# Mutations in a minibinder against an SseB domain protein

The target is the SseB protein N-terminal domain-containing protein from Lentzea.

Target sequence: MVKPLVTREMRERARRVPNNWLHVIDPAHDSAADVPAEAVIGRYLVDARGEISDQYVPNPRYQPREVTFENDLESVMYLVQRGYEDKQTLVDAVLAADLLLPADPAREPRRHLVMRGDTVDVFASEQARPRDWPPHWHRFRGVELAVVVDALDRPVTLLVTAQGGVQFEIPGDLLVEGLRDVITMG

Starting binder sequence: MESLEEVLKSLPDRDVRVLELLANEKGISLEEVVDKFFREAKRPEDKREAAIEAYEELKEIFKKEVAN

A model of the two together, with the target as the first chain:
Amino acid sequence: MVKPLVTREMRERARRVPNNWLHVIDPAHDSAADVPAEAVIGRYLVDARGEISDQYVPNPRYQPREVTFENDLESVMYLVQRGYEDKQTLVDAVLAADLLLPADPAREPRRHLVMRGDTVDVFASEQARPRDWPPHWHRFRGVELAVVVDALDRPVTLLVTAQGGVQFEIPGDLLVEGLRDVITMG
Amino acid sequence: MESLEEVLKSLPDRDVRVLELLANEKGISLEEVVDKFFREAKRPEDKREAAIEAYEELKEIFKKEVAN
Repeated sequence: MVKPLVTREMRERARRVPNNWLHVIDPAHDSAADVPAEAVIGRYLVDARGEISDQYVPNPRYQPREVTFENDLESVMYLVQRGYEDKQTLVDAVLAADLLLPADPAREPRRHLVMRGDTVDVFASEQARPRDWPPHWHRFRGVELAVVVDALDRPVTLLVTAQGGVQFEIPGDLLVEGLRDVITMG
Repeated sequence: MESLEEVLKSLPDRDVRVLELLANEKGISLEEVVDKFFREAKRPEDKREAAIEAYEELKEIFKKEVAN
């Protein structure tokens, strides 16, 4: 079993609890104020600087909920969140997926990725899409996005969101590397 | 002389998707893309080189689109 992938949200929470534990909560469980023990996947030790350390303790009371997903990418993201799959499997799933990205209706999506700083928002399904987000969207095949990112030739971070709020950061160059490494396998 | 079907079966799905994207961008058939890049590619090494060439051509098309 691998450790849950550390996310941007987790790092932000960790900074508020130096010298303490960061609890990793299964997003498939109810998000009520009291989090039941069976919803906690595990915990990371946070150092004095508020940074997540290598010390991870799985929760023996954790009970995964059976969840129906819209697509393979969301199921992989759920498994990665729970420590059953790794980052390479996540990258492969993104490359194989149909993705939803915000679009500027006045611009060709491949000529202009809509970005927030260095971040490209990527959604794994219609259900992952926020209600209050701008109304214009474009579909990218994961392979297509990787080629666009490679052609852009600047650092980007893909913030990939699944339904239920599961999010992962994937460096753009990691997605490109995943595509280019597989291209040559005969 | 390998057929279109034989070439496509010999390639990873991701390579096939790159070829499909390239065909769409150039406004030509998948058969024409395969003929252009894989005409003489019989060995796995040759197919790898052809796939790389196709990828780089697609990337150059997207670079021009990004620059405009």

Every structure and binding effect described here is predicted by computation, not measured.

## Trial 1: V66F

What does V66F do near the end of the binder's fourth helix?

Predicted binding is greatly improved. The binder's Val66 rests against target Leu152, whereas Phe66 reaches target Arg110, Arg111, His112 and Val148. The broad ring probably fills the space between this target loop and the neighboring helix better than a short, branched side chain. Elsewhere, binder Pro12, Arg48 and Ile52 gain contacts near the target's C-terminus, while binder Glu25 loses a salt bridge to target Arg110. This variant becomes the parent, the design on which further mutations are made.

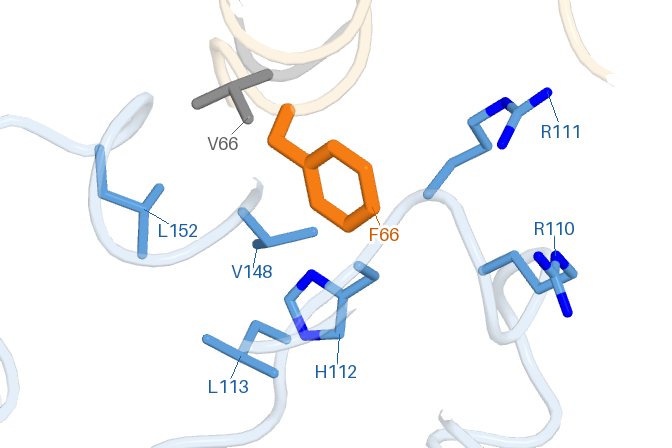
V66F, with the old side chain in gray, the new one in orange, and target residues including Arg111, His112, Val148 and Leu152 in blue. Throughout, dashed lines are the polar contacts of just the one model drawn; some don't hold up in repeat predictions, and the text doesn't count them.

## Trial 2: R17E

How does reversing a charge in the binder's second helix with R17E affect the design?

Predicted affinity rises. Binder Arg17 lies against target Arg141, bringing like charges together. Glu17 forms a salt bridge with that arginine and keeps the contact with target Val143. The gain could come from relieving repulsion, from the new attraction, or from both. R17E joins V66F in the parent.

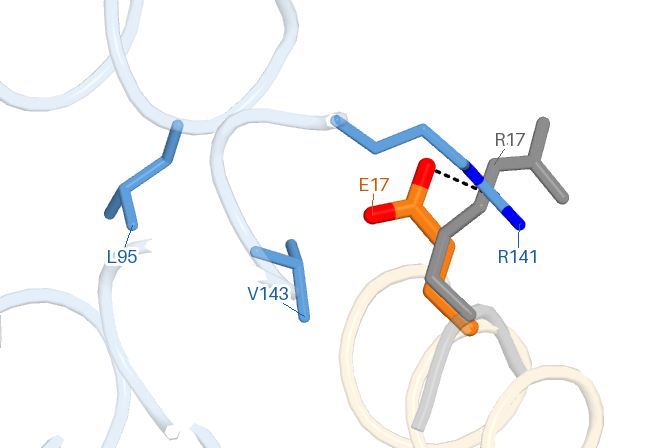
R17E beside target Leu95, Arg141 and Val143.

## Trial 3: Y55T

What happens when Y55T puts threonine in the binder's fourth helix?

The mutation is predicted to be very harmful. Binder Tyr55 lies among target Val147, Asp150, Leu179, Arg180 and Ile183, and forms a hydrogen bond to Asp150. Threonine only grazes Leu179 and Ile183, and the binder shifts on the target. Although it also has a hydroxyl group, threonine seems too short to span these target helices as tyrosine does. The parent keeps Tyr55.

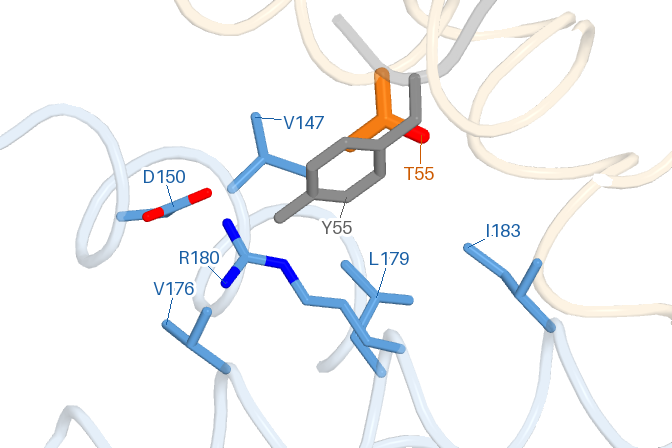
Y55T with target Val147, Asp150, Leu179, Arg180 and Ile183.

## Trial 4: E65R

Does the charge swap E65R, near the binder's C-terminus, make a difference?

Predicted binding is essentially unchanged. Binder Glu65 forms a salt bridge with target Arg111, and Arg65 still touches that residue but brings a like charge to it. Binder Glu25 also loses its bridge to Arg111. New contacts may compensate, as binder Ile52 meets target Ile183 and binder Phe66 meets target Arg110 and Leu113. The mutation is not carried forward.

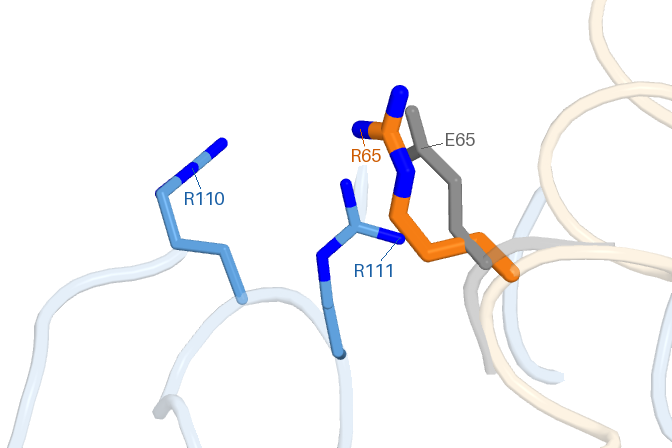
E65R next to target Arg110 and Arg111.

## Trial 5: Y55Q

How does the binder fare with Y55Q?

Predicted affinity falls. Binder Gln55 touches target Leu179 and forms a hydrogen bond to its backbone, but gives up tyrosine's hydrogen bond to target Asp150 and its contacts with target Val147, Arg180 and Ile183. The binder moves, bringing its Glu56 near the like charge of target Asp150. A flexible polar side chain appears to be an incomplete substitute for the ring and its hydroxyl. The parent stays as it is.

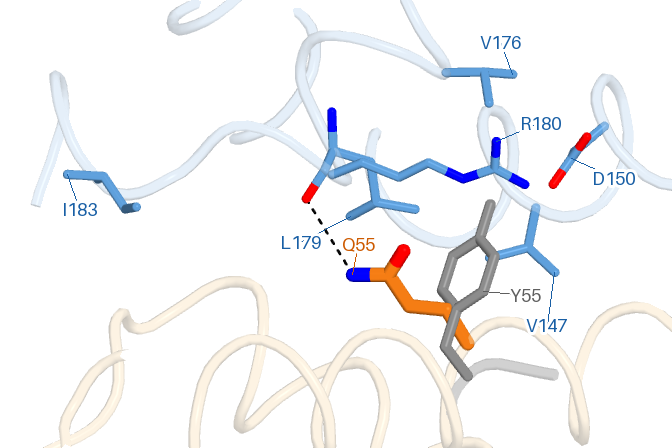
Y55Q among target Val147, Asp150, Leu179, Arg180 and Ile183.

## Trial 6: L58Y and F66L

What comes of pairing L58Y with F66L in the binder's fourth helix?

The pair is strongly disfavored by the calculation. Binder Tyr58 touches target Val147, as leucine does. Binder Leu66 keeps target Arg111 and Val148 but trades His112 and Phe140 for Ala151 and Leu152. Binder Tyr55 and Phe62 also lose packing against target Asp150 and Glu144, respectively. Added bulk at 58, the missing ring at 66, or both could be responsible, and this trial cannot separate them. Neither mutation is kept.

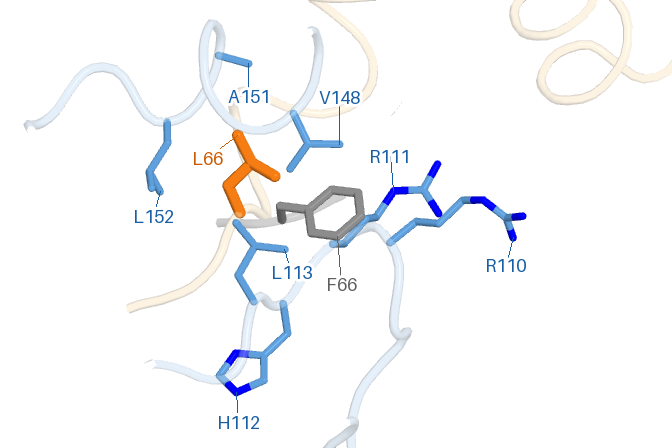
F66L with target Arg111, His112, Val148, Ala151 and Leu152.

## Trial 7: F66E

What is the effect of an acidic side chain at binder position 66, through F66E?

It is expected to hurt badly. The parent's Phe66 nestles among target Arg111, His112, Phe140 and Val148. With glutamate, the calculation cannot place the binder reliably, so there are no new contacts to interpret. An acid might seem a good partner for Arg111, but it probably suits the greasy part of this site poorly and is costly to withdraw from water. Phe66 stays.

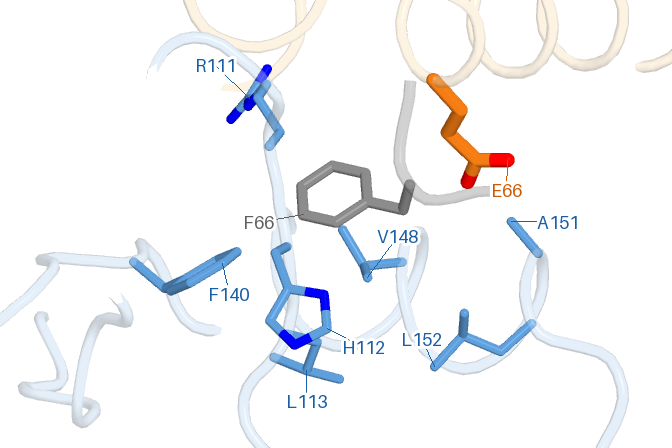
F66E, laid onto the parent's pose, with target Arg111, His112, Phe140 and Val148.

## Trial 8: F66W

How does the same site respond to F66W?

The mutation is predicted to be harmless, with no clear gain. Binder Trp66 keeps phenylalanine's contacts with target Arg111, His112, Phe140 and Val148, and adds Leu113. The site apparently has room for a larger aromatic group, though phenylalanine may already supply most of the useful packing. The parent is unchanged.

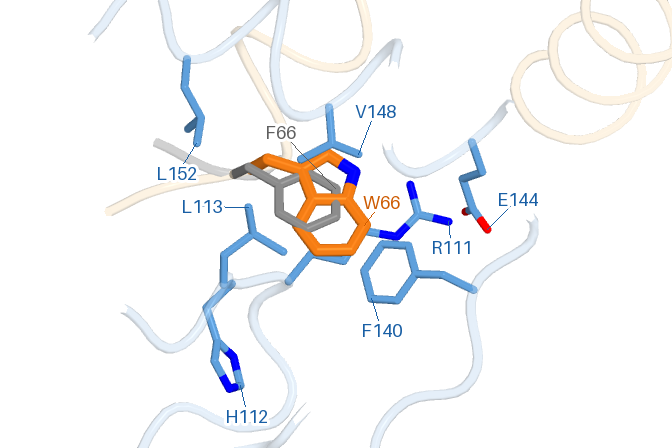
F66W among target Arg111, His112, Leu113, Phe140 and Val148.

## Trial 9: A51L and K63Y

What do A51L and K63Y do together along the binder's fourth helix?

Predicted binding is reduced. Binder Leu51, like alanine, only brushes target Ile183. Binder Lys63 rests against target Ala151, and tyrosine makes less of that contact. Farther away, binder Pro12 and Arg14 lose touch with target Gly186 and Val182, respectively. The added bulk seems to buy no packing, although the loss cannot be assigned to either mutation alone. Both are set aside.

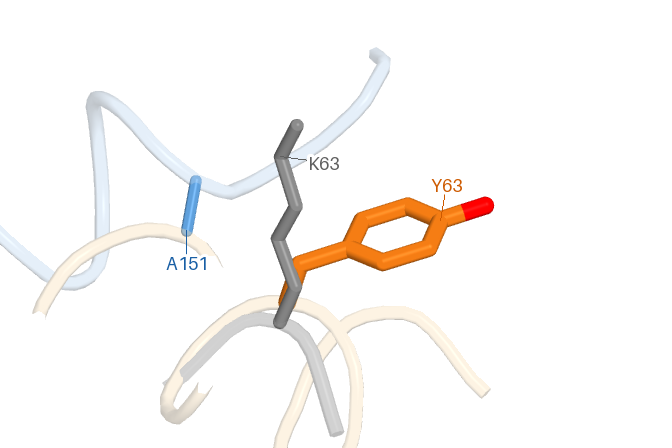
K63Y beside target Ala151.

## Trial 10: L21F

What follows when L21F places a ring in the binder's second helix?

The calculation disfavors it. Binder Leu21 sits against target Val143 and Glu144. Phe21 keeps Glu144 but leaves Val143 for target Arg141. Binder Tyr55 also loses packing against target Asp150, and binder Phe66 against target Phe140. The rigid ring may fit the small hydrophobic patch at Val143 less well than leucine and unsettle other parts of the interface. The parent retains Leu21.

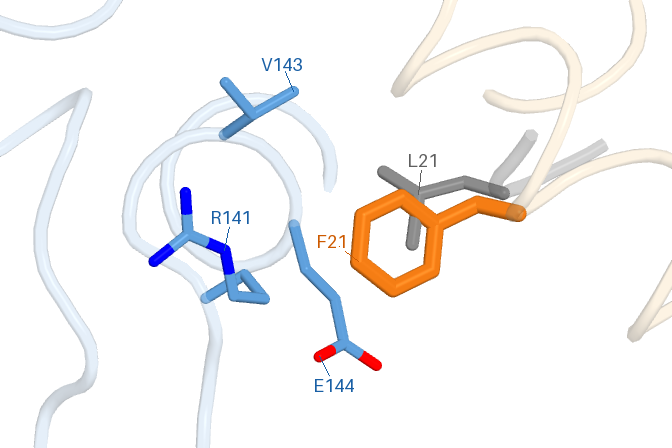
L21F with target Arg141, Val143 and Glu144.

## Trial 11: E17W

Does exchanging the binder's acid for a large aromatic group with E17W matter?

Predicted affinity stays about level. Binder Trp17 gives up the salt bridge to target Arg141 but lies against that residue, keeps target Val143 and reaches target Ala96. Binder Ile52 also gains contact with target Ile183. The extra packing may offset the lost charge pair, and part of the earlier gain from R17E may come simply from removing arginine. Glu17 remains in the parent.

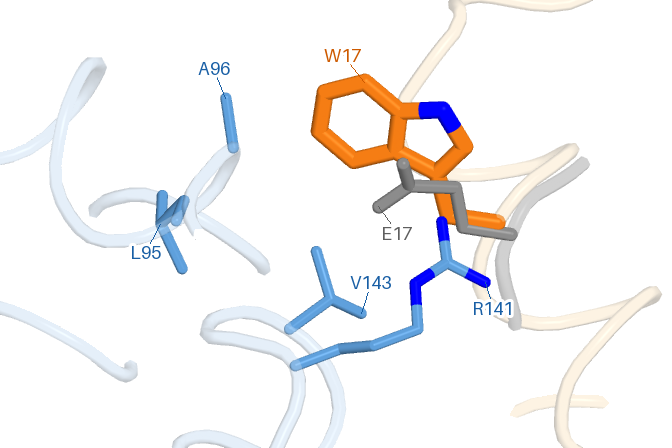
E17W beside target Leu95, Ala96, Arg141 and Val143.

## Trial 12: E20W and K59A

How do E20W in the binder's second helix and K59A in its fourth act together?

Predicted affinity falls sharply. Neither glutamate nor tryptophan at binder position 20 makes a lasting contact with the target. Binder Lys59 lies along target Asp150 and Ala151 and forms a salt bridge with Asp150, whereas alanine hardly reaches either. Losing the lysine's charge and length is the likelier cause, but it is not tested alone, so Trp20 may contribute. The parent takes neither mutation.

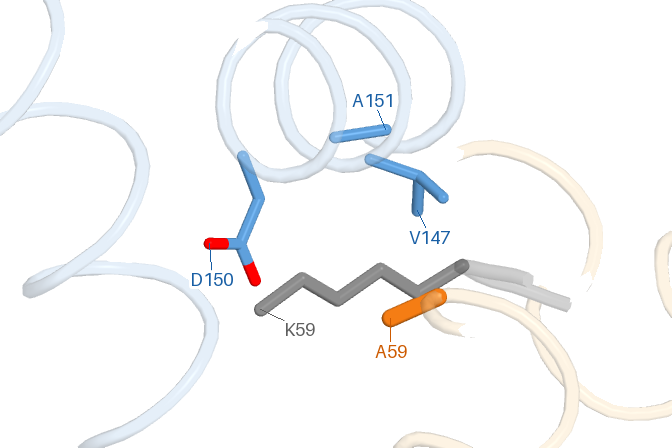
K59A with target Val147, Asp150 and Ala151.

## Trial 13: L21N

What about a small polar side chain in the binder's second helix, with L21N?

Predicted binding is greatly reduced. Binder Leu21 covers target Val143 and Glu144, but the asparagine variant yields no dependable model of the complex for comparison. Asparagine resembles leucine in shape, so the likely problem is that its polar amide cannot replace hydrophobic contact with Val143. Taken with L21F, this suggests that both shape and greasiness count here. Leu21 is kept.

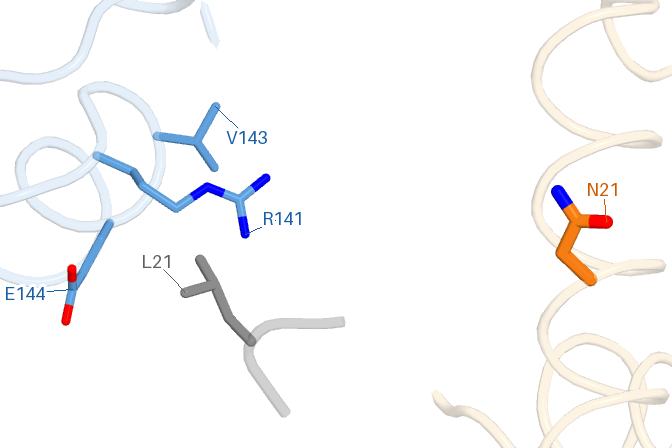
L21N, laid onto the parent's pose, with target Arg141, Val143 and Glu144.

## Trial 14: E17Y and Y55Q

Where does combining E17Y with Y55Q leave the design?

The combination is predicted to be very harmful. Binder Tyr17 touches target Arg141 and Val143 without glutamate's salt bridge. Binder Gln55 again exchanges tyrosine's broad contacts for packing and a backbone hydrogen bond at target Leu179, and the binder shifts. Y55Q is already disfavored alone. The larger loss here suggests that Tyr17 adds a cost in this setting, even though tryptophan is tolerated there. The parent is retained.

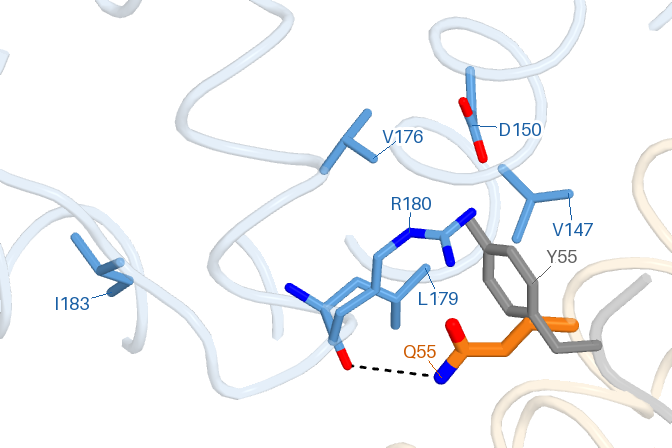
Y55Q with target Val147, Asp150, Val176, Leu179, Arg180 and Ile183.

## Trial 15: L58Y

What does L58Y do on its own?

It is expected to hurt a great deal. Both leucine and tyrosine at binder position 58 touch target Val147, but with tyrosine the binder sits differently. Its Arg14 loses a salt bridge to target Asp92, and its Tyr55 and Phe62 lose packing against target Asp150 and Glu144. The larger side chain plausibly wedges the surfaces apart. L58Y could therefore account for the loss in trial 6, leaving the effect of F66L unresolved. Leu58 stays.

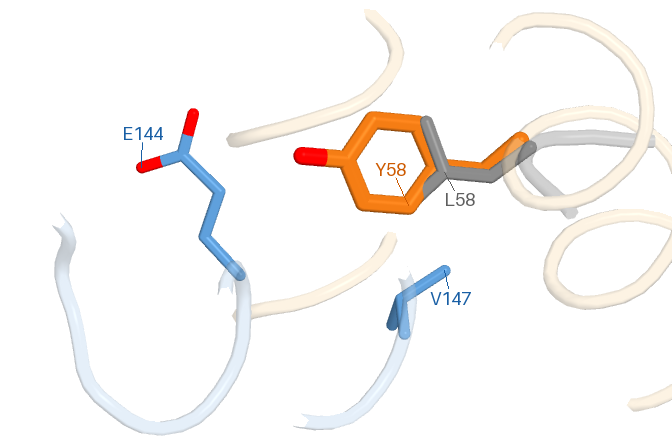
L58Y next to target Glu144 and Val147.

## Trial 16: D15A and I52M

What results from D15A in the binder's second helix together with I52M in its fourth?

The pair is predicted to be helpful. Binder Ile52 only skims target Ile183, while the longer, flexible Met52 settles against target Arg180, Ile183 and Thr184. Binder Ala15 keeps aspartate's contact with Ile183 without placing a charge beside that hydrophobic residue. Meanwhile, binder Arg14 gains contact with target Ala96 but loses its salt bridge to target Asp92 and its packing against target Leu95. Either mutation could plausibly help, and neither is tested alone. Both are carried forward.

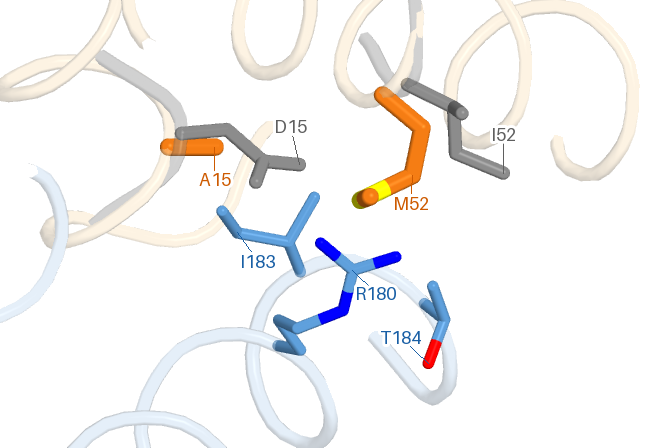
I52M and D15A with target Arg180, Ile183 and Thr184.

## The design with D15A, R17E, I52M and V66F

The variant from trial 16 is the best overall, and its predicted binding is greatly improved over the start.

Final binder sequence: MESLEEVLKSLPDRAVEVLELLANEKGISLEEVVDKFFREAKRPEDKREAAMEAYEELKEIFKKEFAN

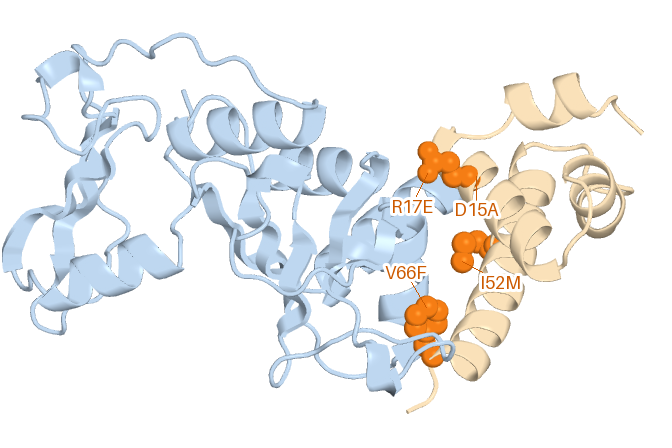
The whole final complex, with the target in pale blue, the binder in pale orange, and the side chains from D15A, R17E, I52M and V66F as orange spheres.

## What does this target want from a binder?

The predictions favor an interface carried largely by the binder's fourth helix. They favor phenylalanine or tryptophan at position 66, against target Arg111, His112, Phe140 and Val148, and tyrosine at 55, spanning the target helices with a hydrogen bond to Asp150. Leucine suits position 58, against target Val147. Binder Lys59 appears worth keeping for its salt bridge to target Asp150, and binder Phe62, which is never varied, covers target Glu144, Val147 and Val148.

On the binder's second helix, the calculation favors leucine at 21, against target Val143, and glutamate or tryptophan at 17, beside target Arg141. Binder Ala15 and Met52 are favored as a pair around target Ile183, while position 65 tolerates either charge.

The predictions argue against arginine at binder position 17, phenylalanine or asparagine at 21, smaller polar residues at 55, tyrosine at 58, and valine or glutamate at 66. Extra bulk is favored only in some places: a ring is expected to help at 66, where it reaches new target surface, but to hurt at 21 and 58, where leucine already seems to fit.